Biochemist: The target is a response regulator receiver protein from Frankiaceae. The site mixes hydrophobic side chains on strands and a helix with loops rich in aspartate and proline. How does an antibody Fv cover the greasy part while accommodating the charges and exposed backbone around it?

The target sequence is: MRAIGTRPYIPGRALIVDDNDMIRTLVSRLLSHDGHEVDAAASVEDALALPVADYHALIIDVRLGAERGTDLIERLRSQDPSMPARCLLLTGGIDDDLPPDVAVLYKPFTADDLSAAVRALGDVQPSGASPR

The starting Fv is: VH: QVQLTESGPGLVAPSQSLSITCTVSGFLLIIYRVHWVRQPPGKGLEWLVVIASERKKYYNSALKSRLSISKDNSKSQVFLKMNSLQTDDTAMYYCARLGTNAYWGQGTTLTVSS VL: DIELTQSPATLSVTPGDSVSLSCRASQSVENRLHWYQQKSHESPRLLIKYASVLESGIPSRFSGSGSGTDFTLSINSVETEDFGMYFCQQLKTSVYTFGGGTKLEIK

The two are predicted to dock like this:
């Protein structure tokens, strides 16, 4: 049931992890336009230096230079086994055998695809806000 | 919000094929996998198959030769086919999203009988 | 495919008893093992995630333990609504498997 009022979906904090400057900027702008508070990291190491438990959505490219986004997923899983449910992997790869419990969005994707994917990620969204 | 609903033929003769459709809502097929699981009357759960993408499908190895799976992301539908049905294929057939969280359809009964 | 063997097949108990159900995997699944409860004429219900994490809304009398190949579901002080089937399921690989199930029944 959609919330009665002006905000059926409540954006939260999001993290984009991608070593490509253009993609980080694009995704940050798209999610900020949707009302998210967006942080960005260029590597697994940079992402883990952030307060990862605070993000409602972590958008992670599978390829992160010498490491893979799946390495970050496994690091997050070891901290909290529920973290993968908040992760969305972005991939252009065809032959990846990705973790079966993590959402995946294949490149190319539209801005609407990304927005919908982030909105649909995780099932612990706040209950609908009452009209104000 | 997350819902899965199975739709199938109910009754099928031996040697025929099963075709079942899973219609989903509340999540996107382009980012989440949908699994098929069956349960014969009074028996346990048997996982059948999953589609991750058109190029990534994974099968119960004992049943692989009889199973095929496809999906239409825009229609939010997943399609299961099973060939060469026998009476021991009689079961409840579920589609489900099975990851960190689990969401099951109500199931659809298939009876294989002459 | 990774085989999951559950034991015992049937466990007959009186309400108030504490019980343990076993699930053994044919190879390591690390902690990627879920436990489900299924009552008659219902779809399975997720109880325990990743071997030991209690699903939201599940009573605290349920707990899970183990890793690798040996896993246990424990129920402290069984209540009448707990009778039914219990299944383990691995999600270590994209080819999932379920255990054969343990029936928890009233003695």
């Amino acid at each position: 049931m959609r919330a009665i009022g002006t905000r059926p979906y409540i954006p939260g904090r999001a993290l984009i992890v991608d070593d490509n400057d253009m993609i980080r900027t694009l995704v940050s702008r798209l999610l900020s336009h949707d009302g998210h508070e967006v942080d960005a990291a260029a590597s697994v190491e940079d992402a883990l230096a952030l307060p990862v438990a605070d993000y409602h959505a972590l958008i992670i490219d599978v390829r992160l230079g010498a490491e893979r986004g799946t390495d970050l997923i496994e690091r997050l899983r070891s901290q909290d086994p529920s973290m993968p449910a908040r992760c969305l992997l972005l991939t252009g790869g065809i032959d990846d055998d990705l973790p079966p419990d993590v959402a995946v969005l294949y490149k190319p994707f539209t801005a609407d695809d990304l927005s919908a994917a982030v909105r649909a990620l995780g099932d612990v969204q706040p209950s609908g806000a009452s009209p104000r | 919000q997350v819902q899965l609903t199975e739709s199938g033929p109910g009754l099928v003769a031996p040697s025929q094929s099963l075709s079942i459709t899973c219609t989903v809502s509340g999540f996107l097929l382009i980012i989440y996998r949908v699994h098929w699981v069956r349960q014969p009357p009074g028996k346990g759960l048997e996982w059948l198959v999953v589609i991750a993408s058109e190029r990534k499908k994974y099968y119960n190895s004992a049943l692989k030769s009889r199973l095929s799976i496809s999906k239409d992301n825009s229609k939010s539908q997943v399609f299961l086919k099973m060939n060469s049905l026998q009476t021991d294929d009689t079961a409840m057939y579920y589609c489900a999203r099975l990851g960190t969280n689990a969401y099951w359809g109500q199931g659809t009964t298939l009876t294989v009988s002459s | 495919d990774i085989e999951l063997t559950q034991s015992p097949a049937t466990l007959s108990v009186t309400p108030g008893d504490s019980v343990s159900l076993s699930c053994r995997a044919s190879q390591s699944v690390e902690n990627r093992l879920h436990w489900y409860q299924q009552k008659s004429h219902e779809s399975p219900r997720l109880l325990i995630k990743y071997a030991s994490v209690l699903e939201s809304g599940i009573p605290s009398r349920f707990s899970g333990s183990g890793s690798g190949t040996d896993f246990t579901l424990s129920i402290n002080s069984v209540e009448t609504e707990d009778f039914g089937m219990y299944f383990c399921q691995q999600l270590k690989t994209s080819v999932y498997t379920f255990g054969g199930g343990t029936k928890l029944e009233i003695k």

Structural biologist: Every structure and binding effect here is a computational prediction, with no laboratory measurement behind it. HC and LC mark the antibody's heavy and light chains, each numbered sequentially. At the start, CDR-H1 lies against the hydrophobic patch, while HC R97 and LC R32 form salt bridges with target D123 and E74. Each candidate is compared with the baseline, the best design up to that point.

Biochemist: What does LC Y96T do?

Structural biologist: It outperforms the starting design in silico and becomes the baseline. The tyrosine, in CDR-L3, rests against target P100, whereas the threonine makes no lasting contact. Elsewhere, HC V2 now meets target D123, and LC E30 comes near the like charge of target E74. These contacts do not readily explain the gain, though a smaller side chain may let the Fv settle more comfortably.

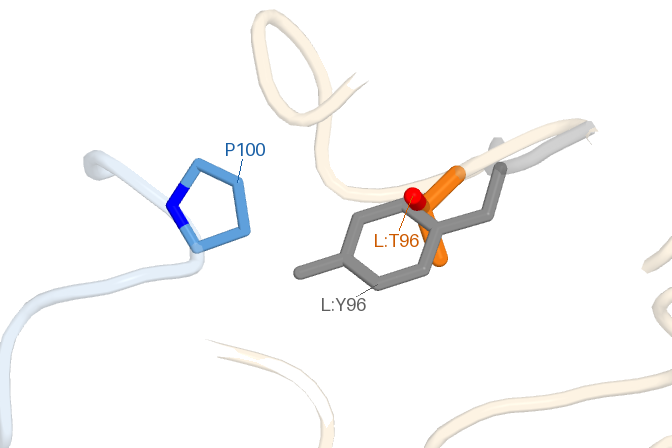
LC Y96T beside target P100, with the old side chain in gray, the new one in orange and target residues in blue. Dashes in these pictures mark polar contacts in a single prediction; only those that persist from model to model count as bonds in the text.

Biochemist: How about HC Y58W?

Structural biologist: Computed binding is essentially unchanged, so the baseline stays. This CDR-H2 tyrosine only grazes target D97, and tryptophan finds no stable partner. A larger ring seems to offer little at this edge of the interface.

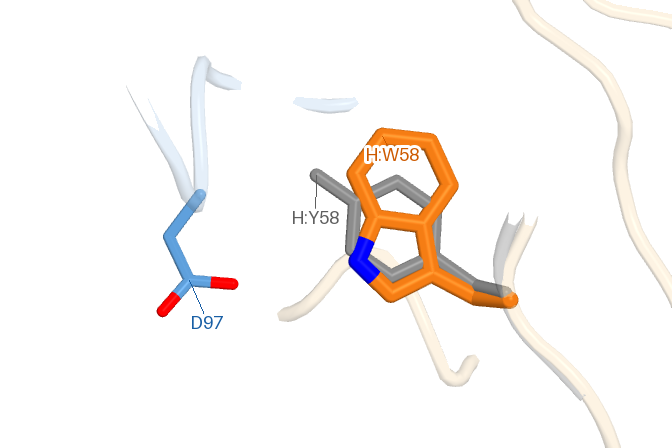
HC Y58W near target D97.

Biochemist: And HC I31S?

Structural biologist: Computed binding goes down sharply, and the substitution is dropped. HC I31, in CDR-H1, nestles among target L88, A103, V104, L105 and A117, and its backbone hydrogen-bonds to that of target V104. With serine, the complex cannot be placed reliably. A small polar side chain would presumably leave this hydrophobic pocket unfilled.

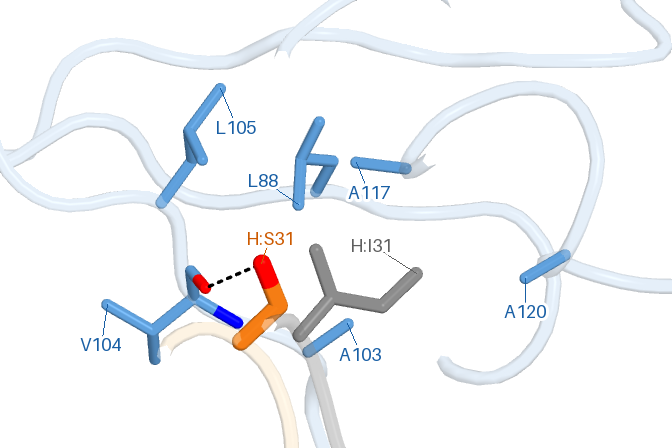
HC I31S with target L88, A103, V104, L105, A117 and A120.

Biochemist: What happens with LC E30K+K92Y+V95K+T96Y?

Structural biologist: This candidate underperforms badly in silico and is set aside. In the baseline, LC E30 sits near target E74, LC K92 brushes target P100, and LC V95 and T96 have no consistent partners. The new arrangement is too uncertain to interpret. Restoring LC Y96 undoes the earlier favorable change, which may contribute, but no single substitution can be blamed.

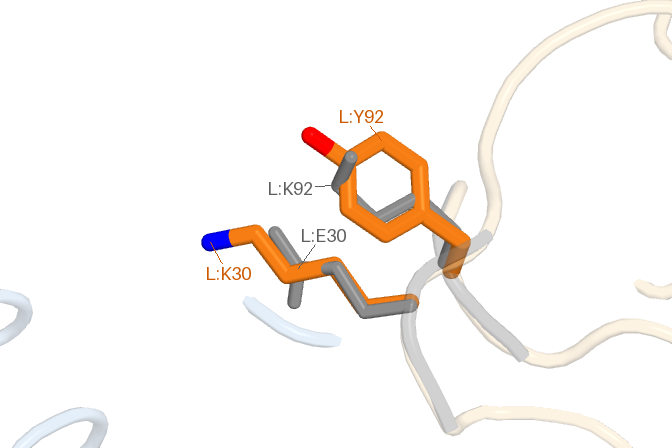
LC K92Y and LC E30K, with the variant laid onto the earlier design's pose and no target residue close enough to be drawn.

Biochemist: What about HC R33F+A52V?

Structural biologist: Computed binding drops steeply, with no trustworthy pose, and neither substitution is kept. HC R33, in CDR-H1, hydrogen-bonds to the backbone of target P99 and lies against target P100. Phenylalanine has no side-chain donor for that bond. HC A52, in CDR-H2, touches target Y106, where valine might be too bulky. Either change could be responsible.

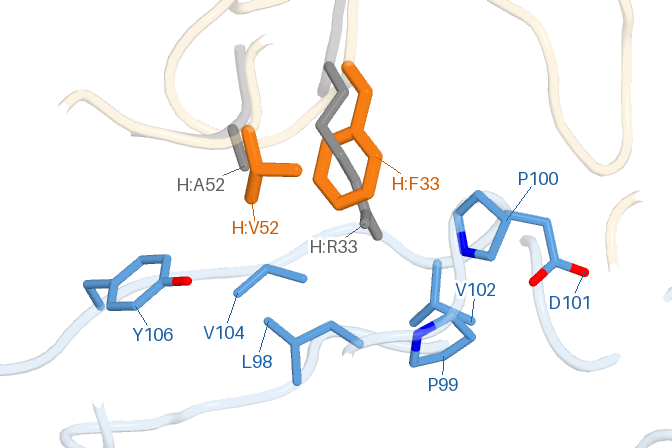
HC R33F+A52V with target L98 through V102, V104 and Y106.

Biochemist: And HC R33I with LC V53T?

Structural biologist: The pair falls far below the baseline in silico and is discarded. No dependable pose emerges. Isoleucine, like phenylalanine, cannot replace the arginine's hydrogen bond, while LC V53, in CDR-L2, has only a glancing contact with target P81 to lose. That makes HC R33 the likelier cause, although it has not been changed alone.

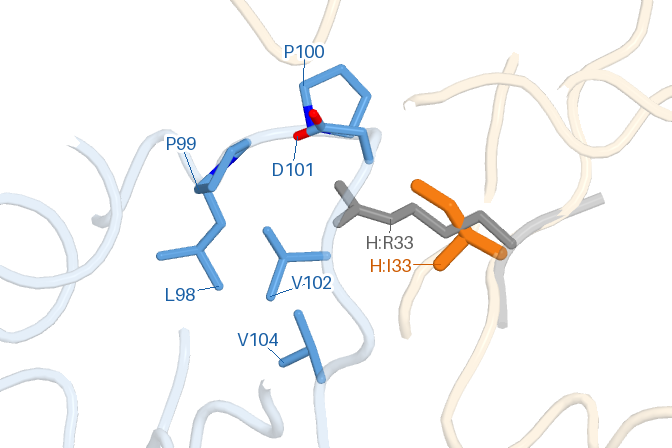
HC R33I with target L98 through V102, and V104.

Biochemist: How does HC G99Q+Y103W fare?

Structural biologist: Computed binding goes down a long way, so the baseline holds. Both positions are in CDR-H3. The glycine skims target P100 and D101, while glutamine presses against target D101 and hydrogen-bonds to the backbone of target V102. HC Y103 hydrogen-bonds to target D123, but tryptophan merely leans on it, and HC V2 loses touch with that aspartate. The lost tyrosine bond could matter, or replacing glycine could strain the loop. Either way, new contacts do not guarantee a better design.

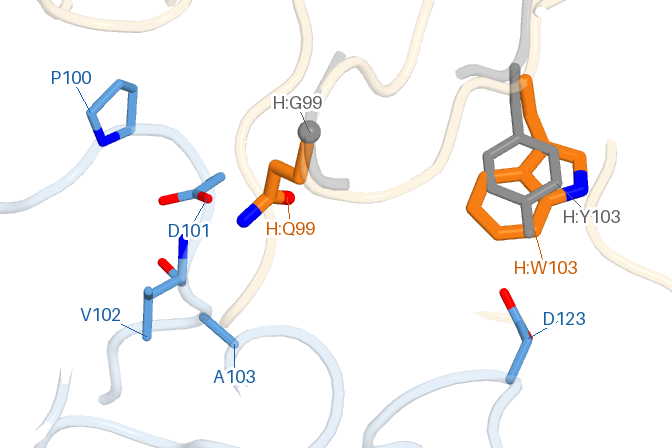
HC G99Q+Y103W with target P100, D101, V102, A103 and D123.

Biochemist: What comes of HC I31F with LC S94R?

Structural biologist: It underperforms heavily in silico, has no credible pose and is not retained. Phenylalanine is hydrophobic, but its rigid ring may not fit the pocket that holds HC I31. In CDR-L3, LC S94 hydrogen-bonds to target D97 through both backbone and side chain. Arginine suits an aspartate in charge, yet may be too long for that close geometry. The two effects cannot be separated.

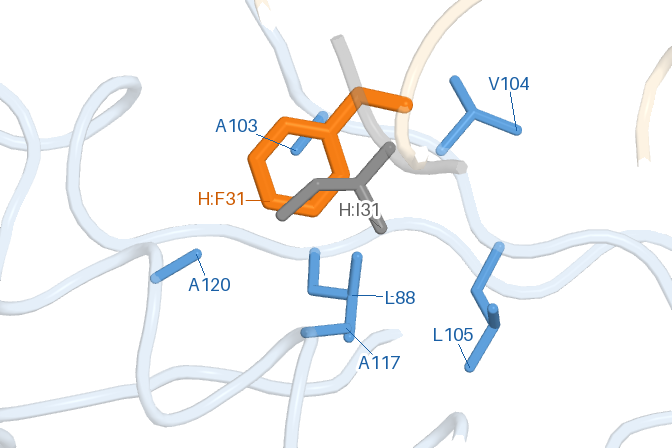
HC I31F with target L88, A103, V104, L105, A117 and A120.

Biochemist: What about HC I30L with LC V53I?

Structural biologist: Computed binding goes up, and this candidate becomes the baseline. Leucine in CDR-H1 keeps the isoleucine's contacts with target L105 and D113. LC I53 sits properly against target P81, which valine hardly reaches. HC R33 also gains a hydrogen bond to the backbone of target P100, while the HC V2 contact with target D123 disappears. Better hydrophobic fit is a plausible reason, but the credit belongs to the pair.

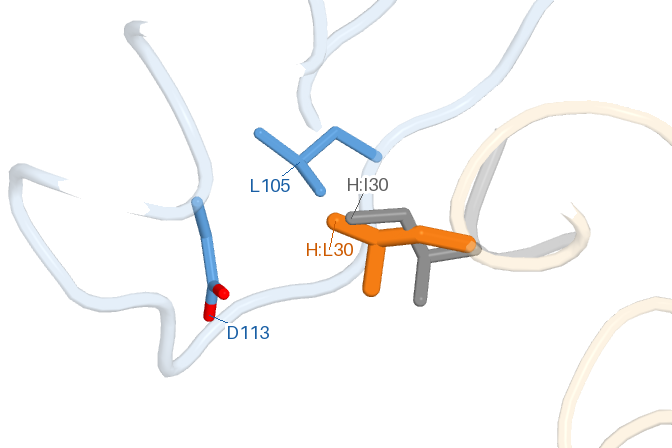
HC I30L with target L105 and D113.

Biochemist: And HC I31F+Y58Q together with LC R32H+S94N?

Structural biologist: In silico it underperforms by a wide margin, and the baseline is unchanged. The pose is unreliable, so only the old contacts can guide us. The substitutions touch the HC I31 pocket, the packing of HC Y58 and hydrogen bonding of LC S94 with target D97, and the LC R32 salt bridge to target E74. Histidine, shorter and mostly neutral, is a poor stand-in for that CDR-L1 arginine, but any of these changes could contribute.

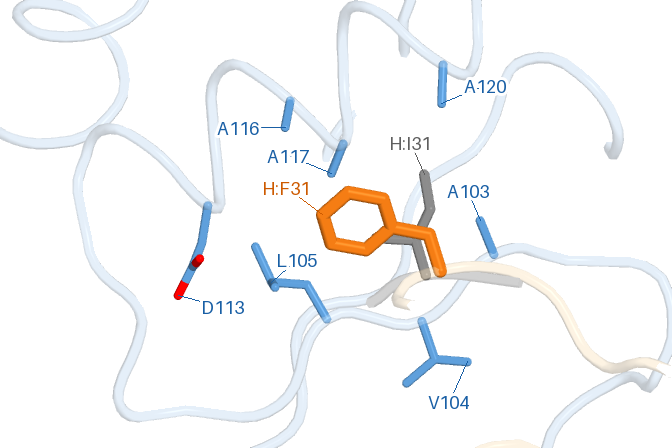
HC I31F with target A103, V104, L105, D113, A116, A117 and A120.

Biochemist: What does HC I31L do on its own?

Structural biologist: Computed binding goes down drastically, so isoleucine stays. Leucine has the same atoms and similar hydrophobicity, yet the complex no longer has a convincing pose. Taken with serine and phenylalanine, this suggests that the pocket selects for shape. Isoleucine branches at the beta carbon, which may both fit the cavity and favor the extended backbone that pairs with target V104.

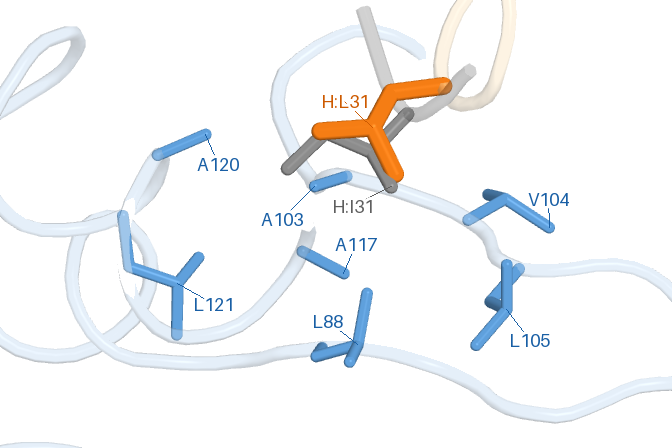
HC I31L with target L88, A103, V104, L105, A117, A120 and L121.

Biochemist: And LC K92Y alone?

Structural biologist: It roughly ties the baseline in silico and is not adopted. Lysine and tyrosine both just graze target P100. HC R33 loses its hydrogen bonds to the backbone of target P99, P100 and V102 with no evident penalty, so those bonds alone may not explain the poor results when that arginine is replaced.

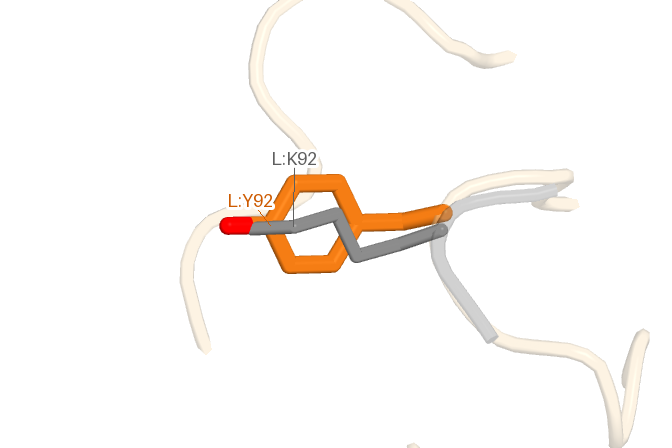
LC K92Y, with no target residue close enough to be drawn.

Biochemist: What about HC S53H with LC E30K+K92Y+V95K?

Structural biologist: This candidate outperforms the baseline in silico and replaces it. Histidine in CDR-H2 meets target Y106, as serine does, and may offer it a broader surface. LC E30K removes a negative charge near target E74, though the lysine forms no persistent contact. LC Y92 still only brushes target P100, LC K95 remains unengaged like the valine, and LC T96 now packs against target P100. Ring packing and reduced repulsion are both plausible, but neither is isolated. These same LC substitutions fare badly alongside LC T96Y on an earlier baseline, so their context evidently matters.

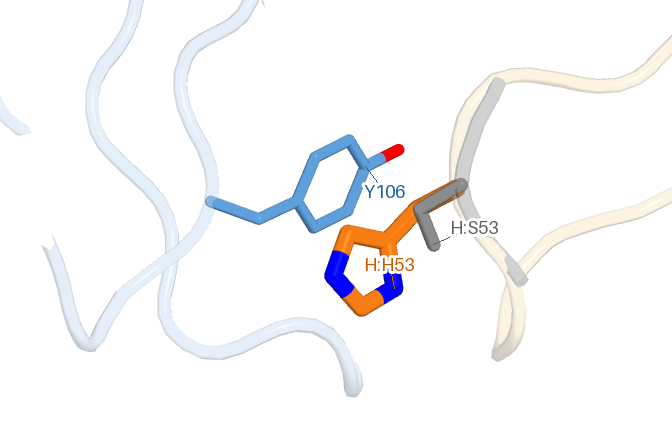
HC S53H beside target Y106.

Biochemist: How does HC Y103W do by itself?

Structural biologist: Computed binding holds about level, and the tyrosine is retained. Both rings make only marginal contact with target D123, and the salt bridge from HC R97 to that aspartate is lost at no clear cost. This points toward HC G99Q in the earlier paired loss, although the baseline differs and the tyrosine here no longer has a hydrogen bond to give up.

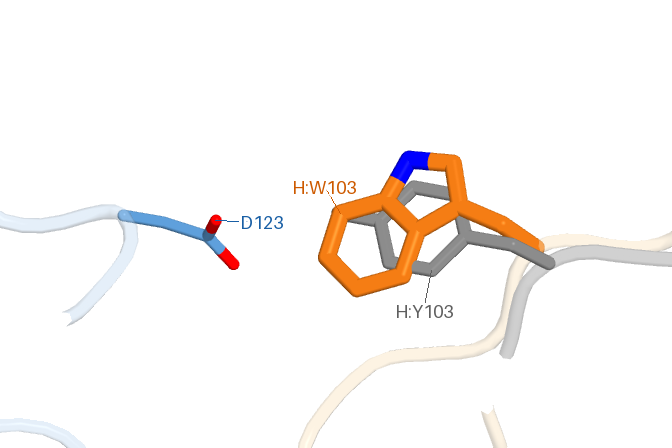
HC Y103W near target D123.

Biochemist: Which design is best overall?

Structural biologist: The one carrying HC I30L+S53H and LC E30K+V53I+K92Y+V95K+Y96T. It far outperforms the start in silico, and its interface is predicted with confidence.

Its sequence is: VH: QVQLTESGPGLVAPSQSLSITCTVSGFLLLIYRVHWVRQPPGKGLEWLVVIAHERKKYYNSALKSRLSISKDNSKSQVFLKMNSLQTDDTAMYYCARLGTNAYWGQGTTLTVSS VL: DIELTQSPATLSVTPGDSVSLSCRASQSVKNRLHWYQQKSHESPRLLIKYASILESGIPSRFSGSGSGTDFTLSINSVETEDFGMYFCQQLYTSKTTFGGGTKLEIK

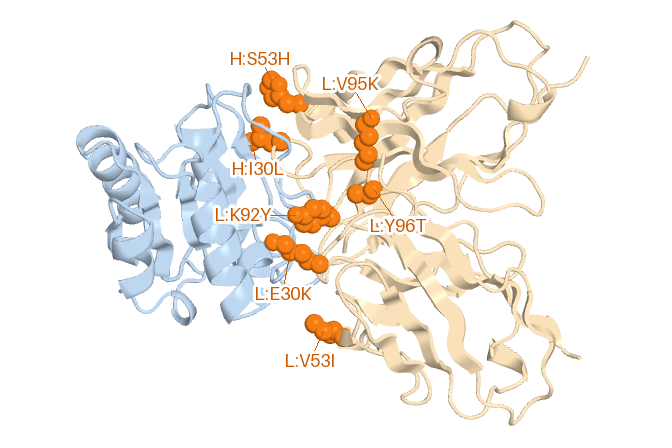
The whole final complex, with the target in pale blue, the binder in pale orange and side chains that differ from the start as orange spheres.

Biochemist: So what does this target want from a binder?

Structural biologist: The predictions favor a precisely shaped hydrophobic center: isoleucine at HC 31, filling the pocket and pairing with the backbone of target V104, flanked by HC L28, L30 and Y32. Around it, the best design sets HC A52, H53 and K56 against target Y106, and LC I53 against target P81. Its polar partners are HC R33 for the backbone around target P100, LC S94 and Y50 for target D97 and D101, and LC R32 and HC R97 for target E74 and D123, though their individual worth is unresolved.

The predictions most clearly disfavor replacing HC I31, even with leucine, and prefer threonine to tyrosine at LC 96. More tentatively, they argue against a hydrophobic residue at HC 33, glutamine in place of HC G99, larger side chains at LC 94 and a negative charge near target E74. Enlarging the peripheral rings at HC 58 or HC 103 brings no computed gain.